Design review of a nanobody against a putative DNA-binding protein

The target was a putative DNA-binding protein from Sphingomonadaceae.

Target sequence, possibly one domain of the protein: MQDWHPQDVRAEIRKRGGTLSSLAKQAGVSKQALGAAIDHRASEPIEHVIADFLDLKPHQIWPSRYNAKGRRIRYRSTRDTQVAA

Starting nanobody, numbered sequentially along the chain: QVQLQESGGGLVQAGGSLRLSCAASAADFSTFRFGWYRQAPGKERAAAAAAYSDGDTTAADSVKGRFTISRDNAKNTVYLQMNSLKPEDTAVYYCAAWTRRPVFQFYWGQGTQVTVSS

Structure prediction before any mutation:
Amino acid sequence: MQDWHPQDVRAEIRKRGGTLSSLAKQAGVSKQALGAAIDHRASEPIEHVIADFLDLKPHQIWPSRYNAKGRRIRYRSTRDTQVAA
Amino acid sequence: QVQLQESGGGLVQAGGSLRLSCAASAADFSTFRFGWYRQAPGKERAAAAAAYSDGDTTAADSVKGRFTISRDNAKNTVYLQMNSLKPEDTAVYYCAAWTRRPVFQFYWGQGTQVTVSS
Repeated sequence: MQDWHPQDVRAEIRKRGGTLSSLAKQAGVSKQALGAAIDHRASEPIEHVIADFLDLKPHQIWPSRYNAKGRRIRYRSTRDTQVAA
Repeated sequence: QVQLQESGGGLVQAGGSLRLSCAASAADFSTFRFGWYRQAPGKERAAAAAAYSDGDTTAADSVKGRFTISRDNAKNTVYLQMNSLKPEDTAVYYCAAWTRRPVFQFYWGQGTQVTVSS
């Protein structure tokens, strides 16, 4: 399973009639905070907002960020990503 | 439409606790997601915690282990239990509600001030 490419997430937001700016404004957060959630797994709550906008579950967009039970994996605050290039 | 009313804010000493409440007027309360956002002085509003209709909750890393969101579908109320409060938790706290059907839409309360003194 592969995470969506960050640009594919952005493109799907646009296909649904949104932009990072409009979604950020609606959800009451900065565009930078939205971008960080897409690019760097910076915020689980924001991942859920994006998924809700796209009418998907977060694990359908970012399978590497969620375990088999659908719970968010918490490794970013202590080290690099658990997925190496 | 949804109307949200926060309560429970106030002044508290560092290390203390507060419980915020958000009363929601919505016909389909159980279908909504709810969250608490906060805006500290000079900062942009940020998500602190969210509760989903399936019972899942999320929290920002800065408050994990200290803040717990819960919802009571029978009382149409959402709570934020805030423990081990720090001066940097000082902010206006906003209740938010959103749904993805029939359209993606957010609703906001008026906010309640939380002030944590050192």

All structures and effects of sequence changes described here were computed predictions, not measurements.

The first variant carried R33K in the binder's CDR1, where arginine lay against target D52 and formed a salt bridge with it. Given this replacement, the model expected essentially unaltered binding, and the starting design remained the current lead. Lysine still touched D52 without the bridge, so a positive side chain nearby may have been enough in this setting.

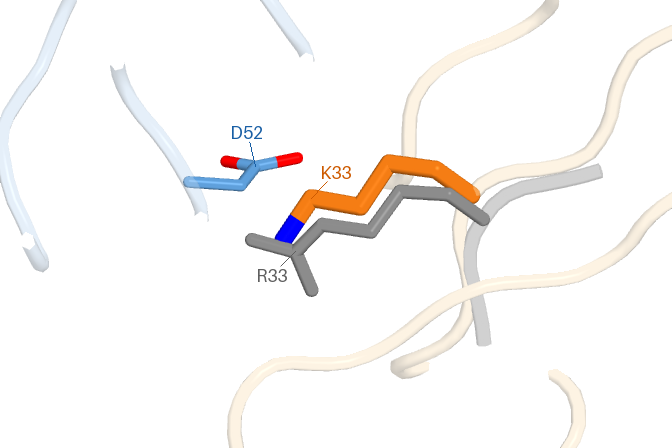
R33K beside target D52, with the old side chain in gray, the new one in orange and the target residue in blue. Only one of the repeated predictions is pictured each time, with dashes for its possible hydrogen bonds; the text goes by what most predictions agree on, which may be fewer bonds.

F106G changed a CDR3 phenylalanine that rested on target Q26, A27 and V49. With this replacement, binding would probably have been compromised, and it was dropped. The variant could not be placed reliably on the target. Glycine likely left a nonpolar patch uncovered and may also have loosened the loop.

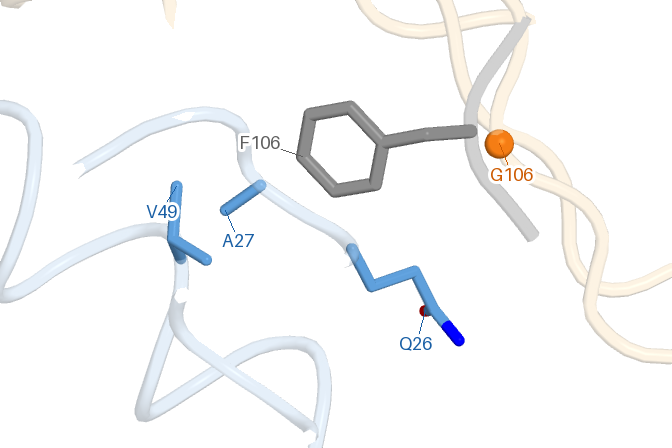
F106G laid onto the earlier design's pose, with target Q26, A27 and V49.

R33D reversed the charge of the binder residue paired with target D52. Relative to the current lead, predicted binding deteriorated, so arginine stayed. No dependable pose emerged, but repulsion between two neighboring carboxylates was a plausible cause.

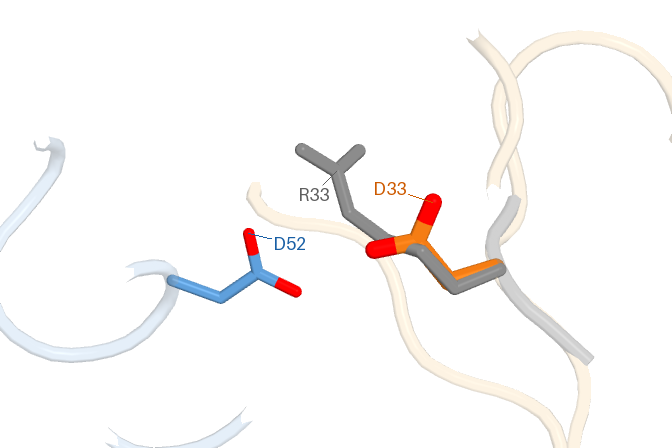
R33D laid onto the earlier design's pose, with target D52.

F106V put a small branched side chain in place of the binder's ring against target Q26, A27 and V49. The computed effect was unfavorable for binding, and phenylalanine was retained. The binding geometry was uncertain. Together with the glycine result, this suggested that the site needed the ring's reach or flat surface as well as nonpolar character.

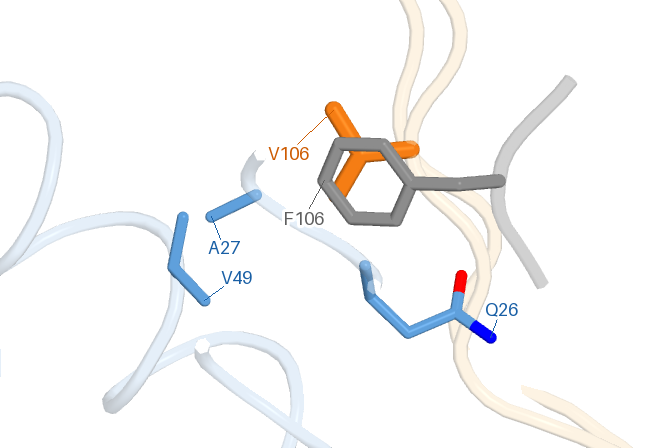
F106V with target Q26, A27 and V49.

R100K altered a CDR3 arginine that touched target D52 and D55, formed a salt bridge with D55 and sat near the similarly charged target K57. According to the structural model, the replacement increased binding, and this variant became the current lead. Lysine kept the D52 contact and the D55 bridge without the close approach to K57. Elsewhere, binder W98 gained contact with target V49, and binder F104 gained a backbone hydrogen bond to target Q26. Less repulsion and a better seated loop may both have contributed.

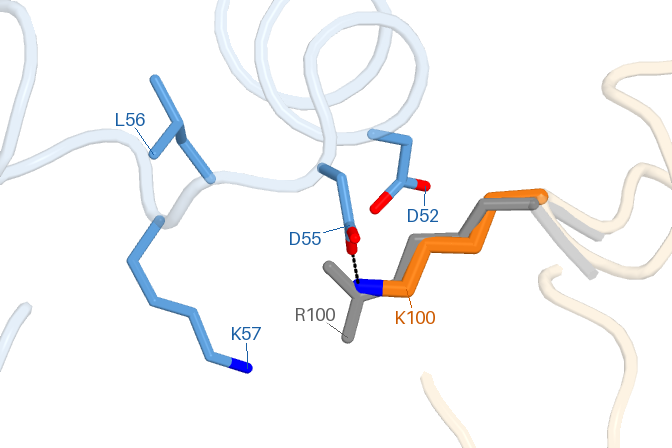
R100K with target D52, D55, L56 and K57.

Q105Y, made with K100 in place, changed a CDR3 glutamine that only grazed target Q26. In the prediction it appeared neutral, and it was not adopted. Tyrosine made equally little contact, so its larger surface presumably went unused.

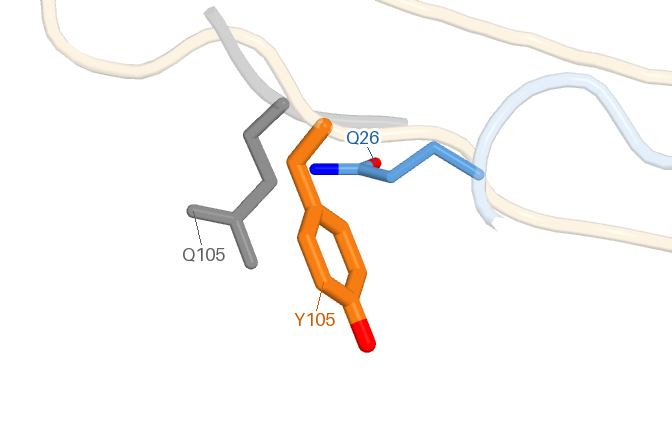
Q105Y beside target Q26.

R33K was next made in the K100 background, where binder R33 still formed its salt bridge with target D52. Here the model expected diminished binding, and the lead was unchanged. Lysine kept the bridge, and binder W98 gained contact with D52. However, binder K64 lost its salt bridge to target E44, and binder F104 and F106 lost their backbone hydrogen bonds to target Q26. The cost seemed to lie in small shifts across the interface, which a conservative replacement can cause in one background and not another.

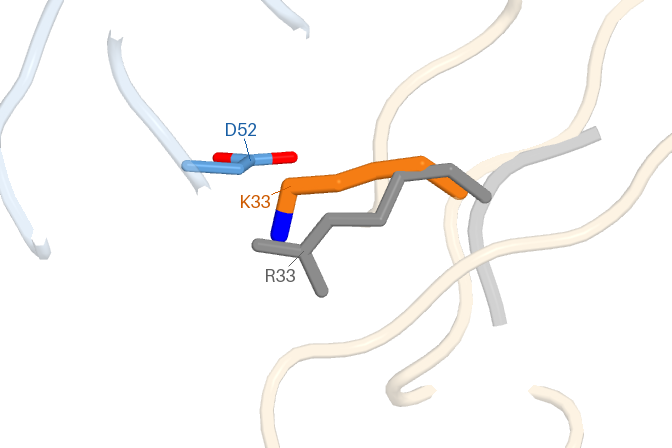
R33K beside target D52.

Q105L placed leucine at the CDR3 position that skimmed target Q26. Binding would probably have suffered, so glutamine stayed. Leucine also made only marginal contact with Q26, and the contacts did not explain the decline.

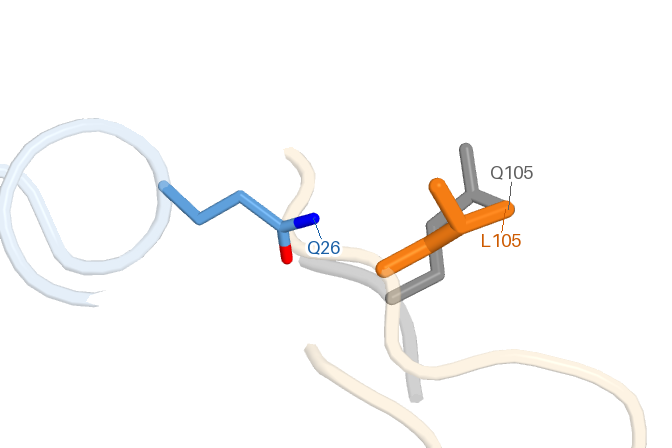
Q105L beside target Q26.

T57H changed a CDR2 threonine that lightly brushed target E44. Modelled binding fell below that of the current lead, and the variant was set aside. Histidine found no stable partner. Binder T58 lost contact with target P45, binder R101 lost its salt bridge to target D55, and binder F104 lost its backbone hydrogen bond to target Q26. The bulkier residue may have shifted how the nanobody sat.

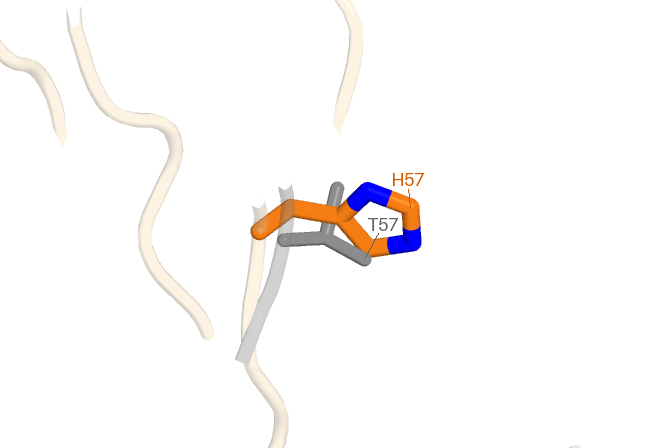
T57H, with no target residue close enough to be drawn.

Y52N replaced a CDR2 tyrosine that leaned on target H48. The predicted effect on binding was neutral, and the lead kept tyrosine. Asparagine made no consistent target contact, suggesting that the ring's contact with H48 contributed little in this design.

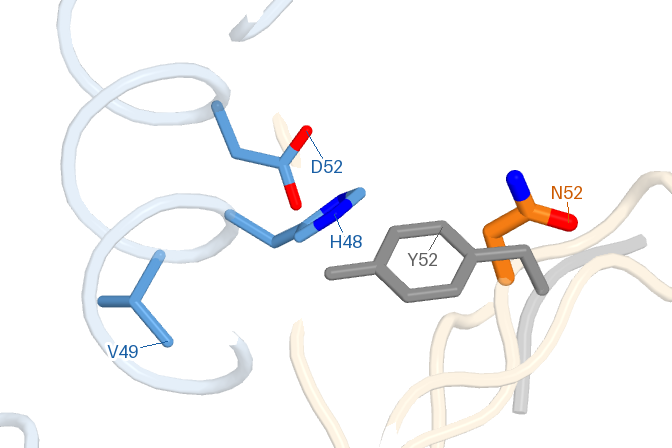
Y52N with target H48, V49 and D52.

T57D and Q105K were made together, at binder positions in glancing contact with target E44 and Q26, respectively. According to the model, the pair decreased binding, and neither was kept. The complex had no reliable arrangement. Aspartate near the acidic E44 could have been repelled, but the two replacements could not be judged separately.

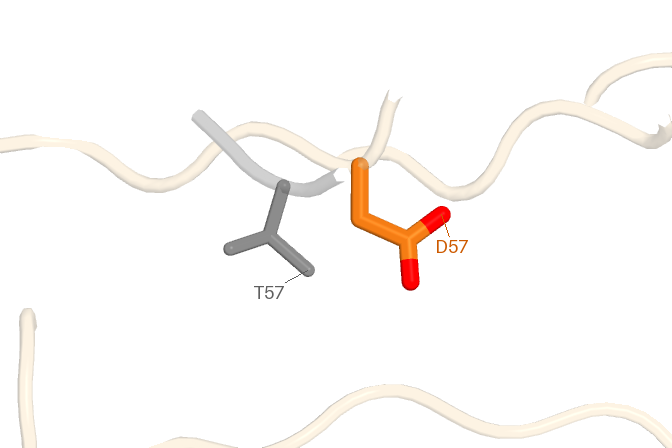
T57D, with no target residue close enough to be drawn.

T58D introduced an acid where the CDR2 threonine lay against target E44, P45 and H48. In the prediction it appeared to compromise binding, and it was discarded. No trustworthy pose was available, though a negative charge pressed toward E44 was a likely liability.

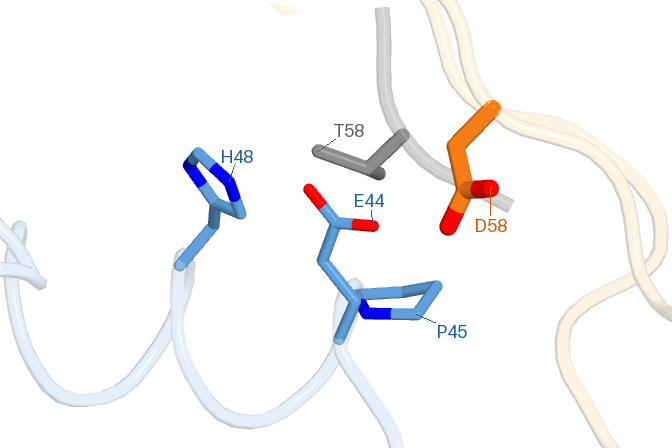
T58D with target E44, P45 and H48.

W98Y exchanged aromatic residues in CDR3, where tryptophan touched target V49 and hydrogen-bonded to target D52. Given this replacement, the model expected improved binding, and Y98 joined K100 in the current lead. Tyrosine preserved both interactions and also packed against D52, although binder T58 lost contact with target P45. The smaller ring with its hydroxyl may have fitted this partly nonpolar, partly acidic stretch of helix more closely.

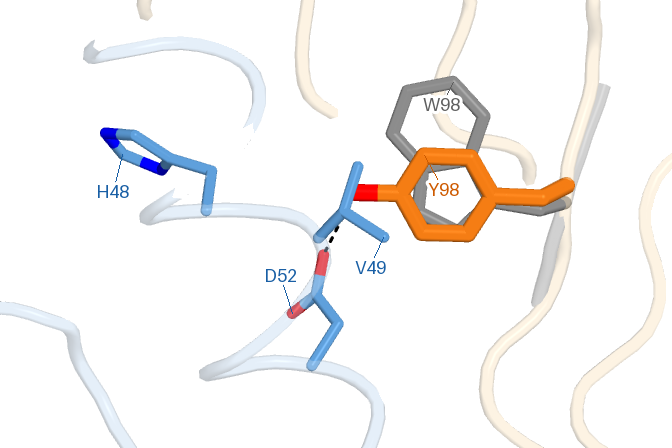
W98Y with target H48, V49 and D52.

T58S and Q105T were combined in the next variant. Binder T58 now rested only on target E44, while binder Q105 still grazed target Q26. Relative to the current lead, predicted binding improved, and both were carried forward. Serine contacted target E44 and P45, whereas T105 remained at the margin of Q26. Removing a methyl group may have let CDR2 settle against P45, but neither replacement was tested alone.

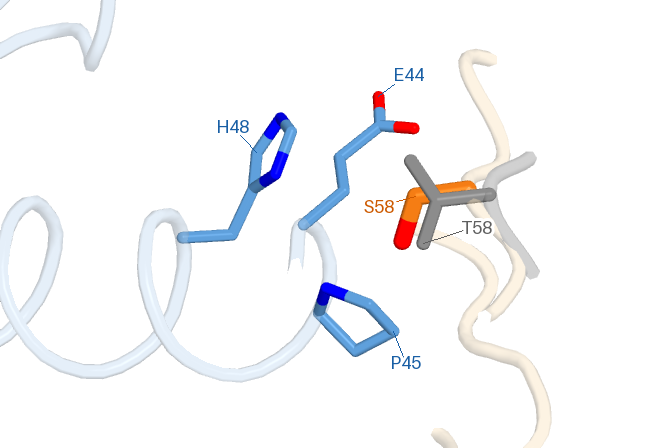
T58S with target E44, P45 and H48.

Y52N and Y98K changed two binder tyrosines. Y52 by now both touched and hydrogen-bonded to target H48, while Y98 contacted target V49 and D52 and hydrogen-bonded to the latter. With this pair, binding would probably have been severely compromised, and the lead stood. The model could not settle on a pose. The earlier neutrality of Y52N pointed toward loss of the ring at 98, despite lysine's charge complementing D52. Y52 had since gained its hydrogen bond, however, so either replacement could have mattered.

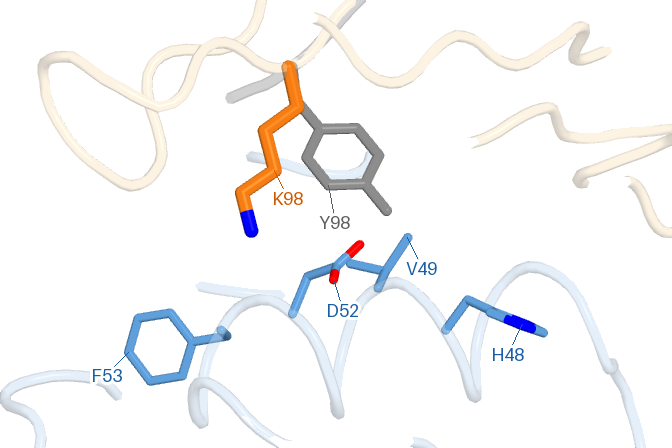
Y98K laid onto the earlier design's pose, with target H48, V49, D52 and F53.

A50I and Y98L altered a CDR2 alanine that scarcely reached target P45 and the CDR3 tyrosine on target V49 and D52. The computed effect was strongly unfavorable, and neither was adopted. The binder's placement was unresolved. Leucine could not supply tyrosine's hydrogen bond, and isoleucine may have crowded the interface, but their shares of the loss were unknown.

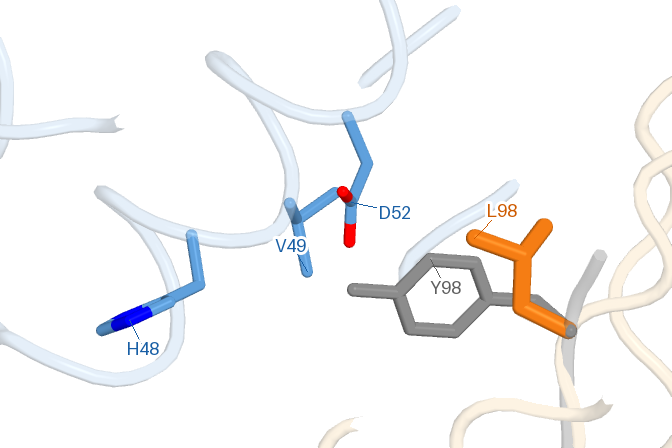
Y98L laid onto the earlier design's pose, with target H48, V49 and D52.

R33F put an aromatic ring in place of the CDR1 arginine bridged to target D52. According to the structural model, it greatly decreased binding, and arginine was retained. Phenylalanine still touched D52 but offered neither charge nor a hydrogen bond donor, probably leaving the acid partly covered and poorly compensated.

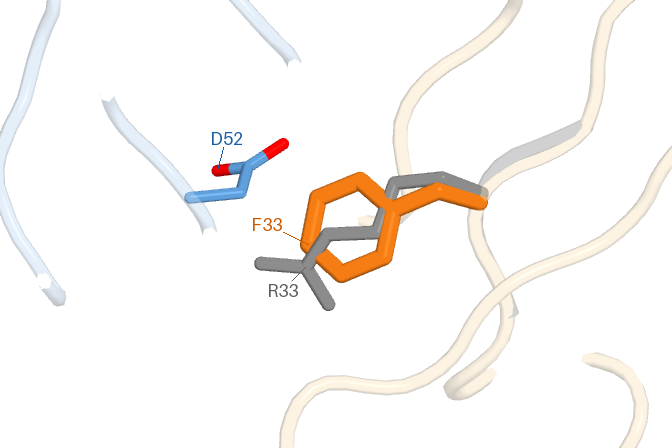
R33F beside target D52.

The best design overall carried T58S, W98Y, R100K and Q105T. It was predicted to bind far better than the starting nanobody, and its interface was modelled with confidence.

Final sequence: QVQLQESGGGLVQAGGSLRLSCAASAADFSTFRFGWYRQAPGKERAAAAAAYSDGDTSAADSVKGRFTISRDNAKNTVYLQMNSLKPEDTAVYYCAAYTKRPVFTFYWGQGTQVTVSS

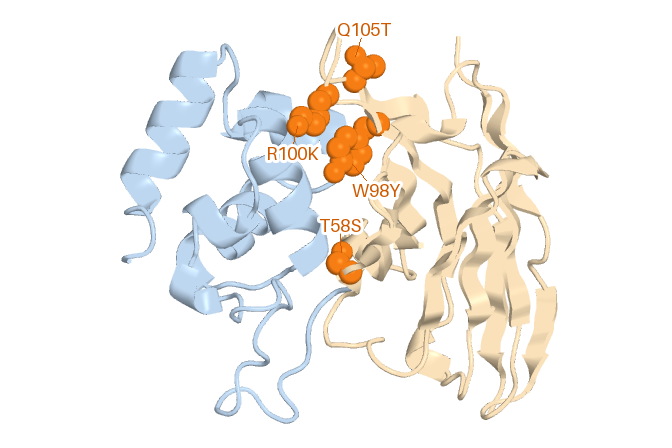
The whole final complex, with the target in pale blue, the binder in pale orange and the side chains that differ from the start as orange spheres.

The predictions favored positive binder side chains facing the target's acids: R33 at target D52, K100 and R101 at target D55, and K64 at target E44. Arginine was the most dependable choice at 33, while lysine did better at 100, near target K57. They also favored aromatic CDR3 residues, with tyrosine at 98 spanning target V49 and D52, and phenylalanine at 106 covering target Q26, A27 and V49. Binder F104 and W108 extended that surface and hydrogen-bonded to target Q26, although they, like R101 and K64, were never varied.

Near target E44 and P45, the predictions favored small, uncharged polar residues at binder positions 57 and 58, with serine at 58 supported only in combination with T105. The choices they argued against were acids at 33 or 58, phenylalanine at 33, histidine at 57, leucine at 105 and small residues at 106. Giving up the ring at 98 also looked risky, though that evidence came only from paired replacements.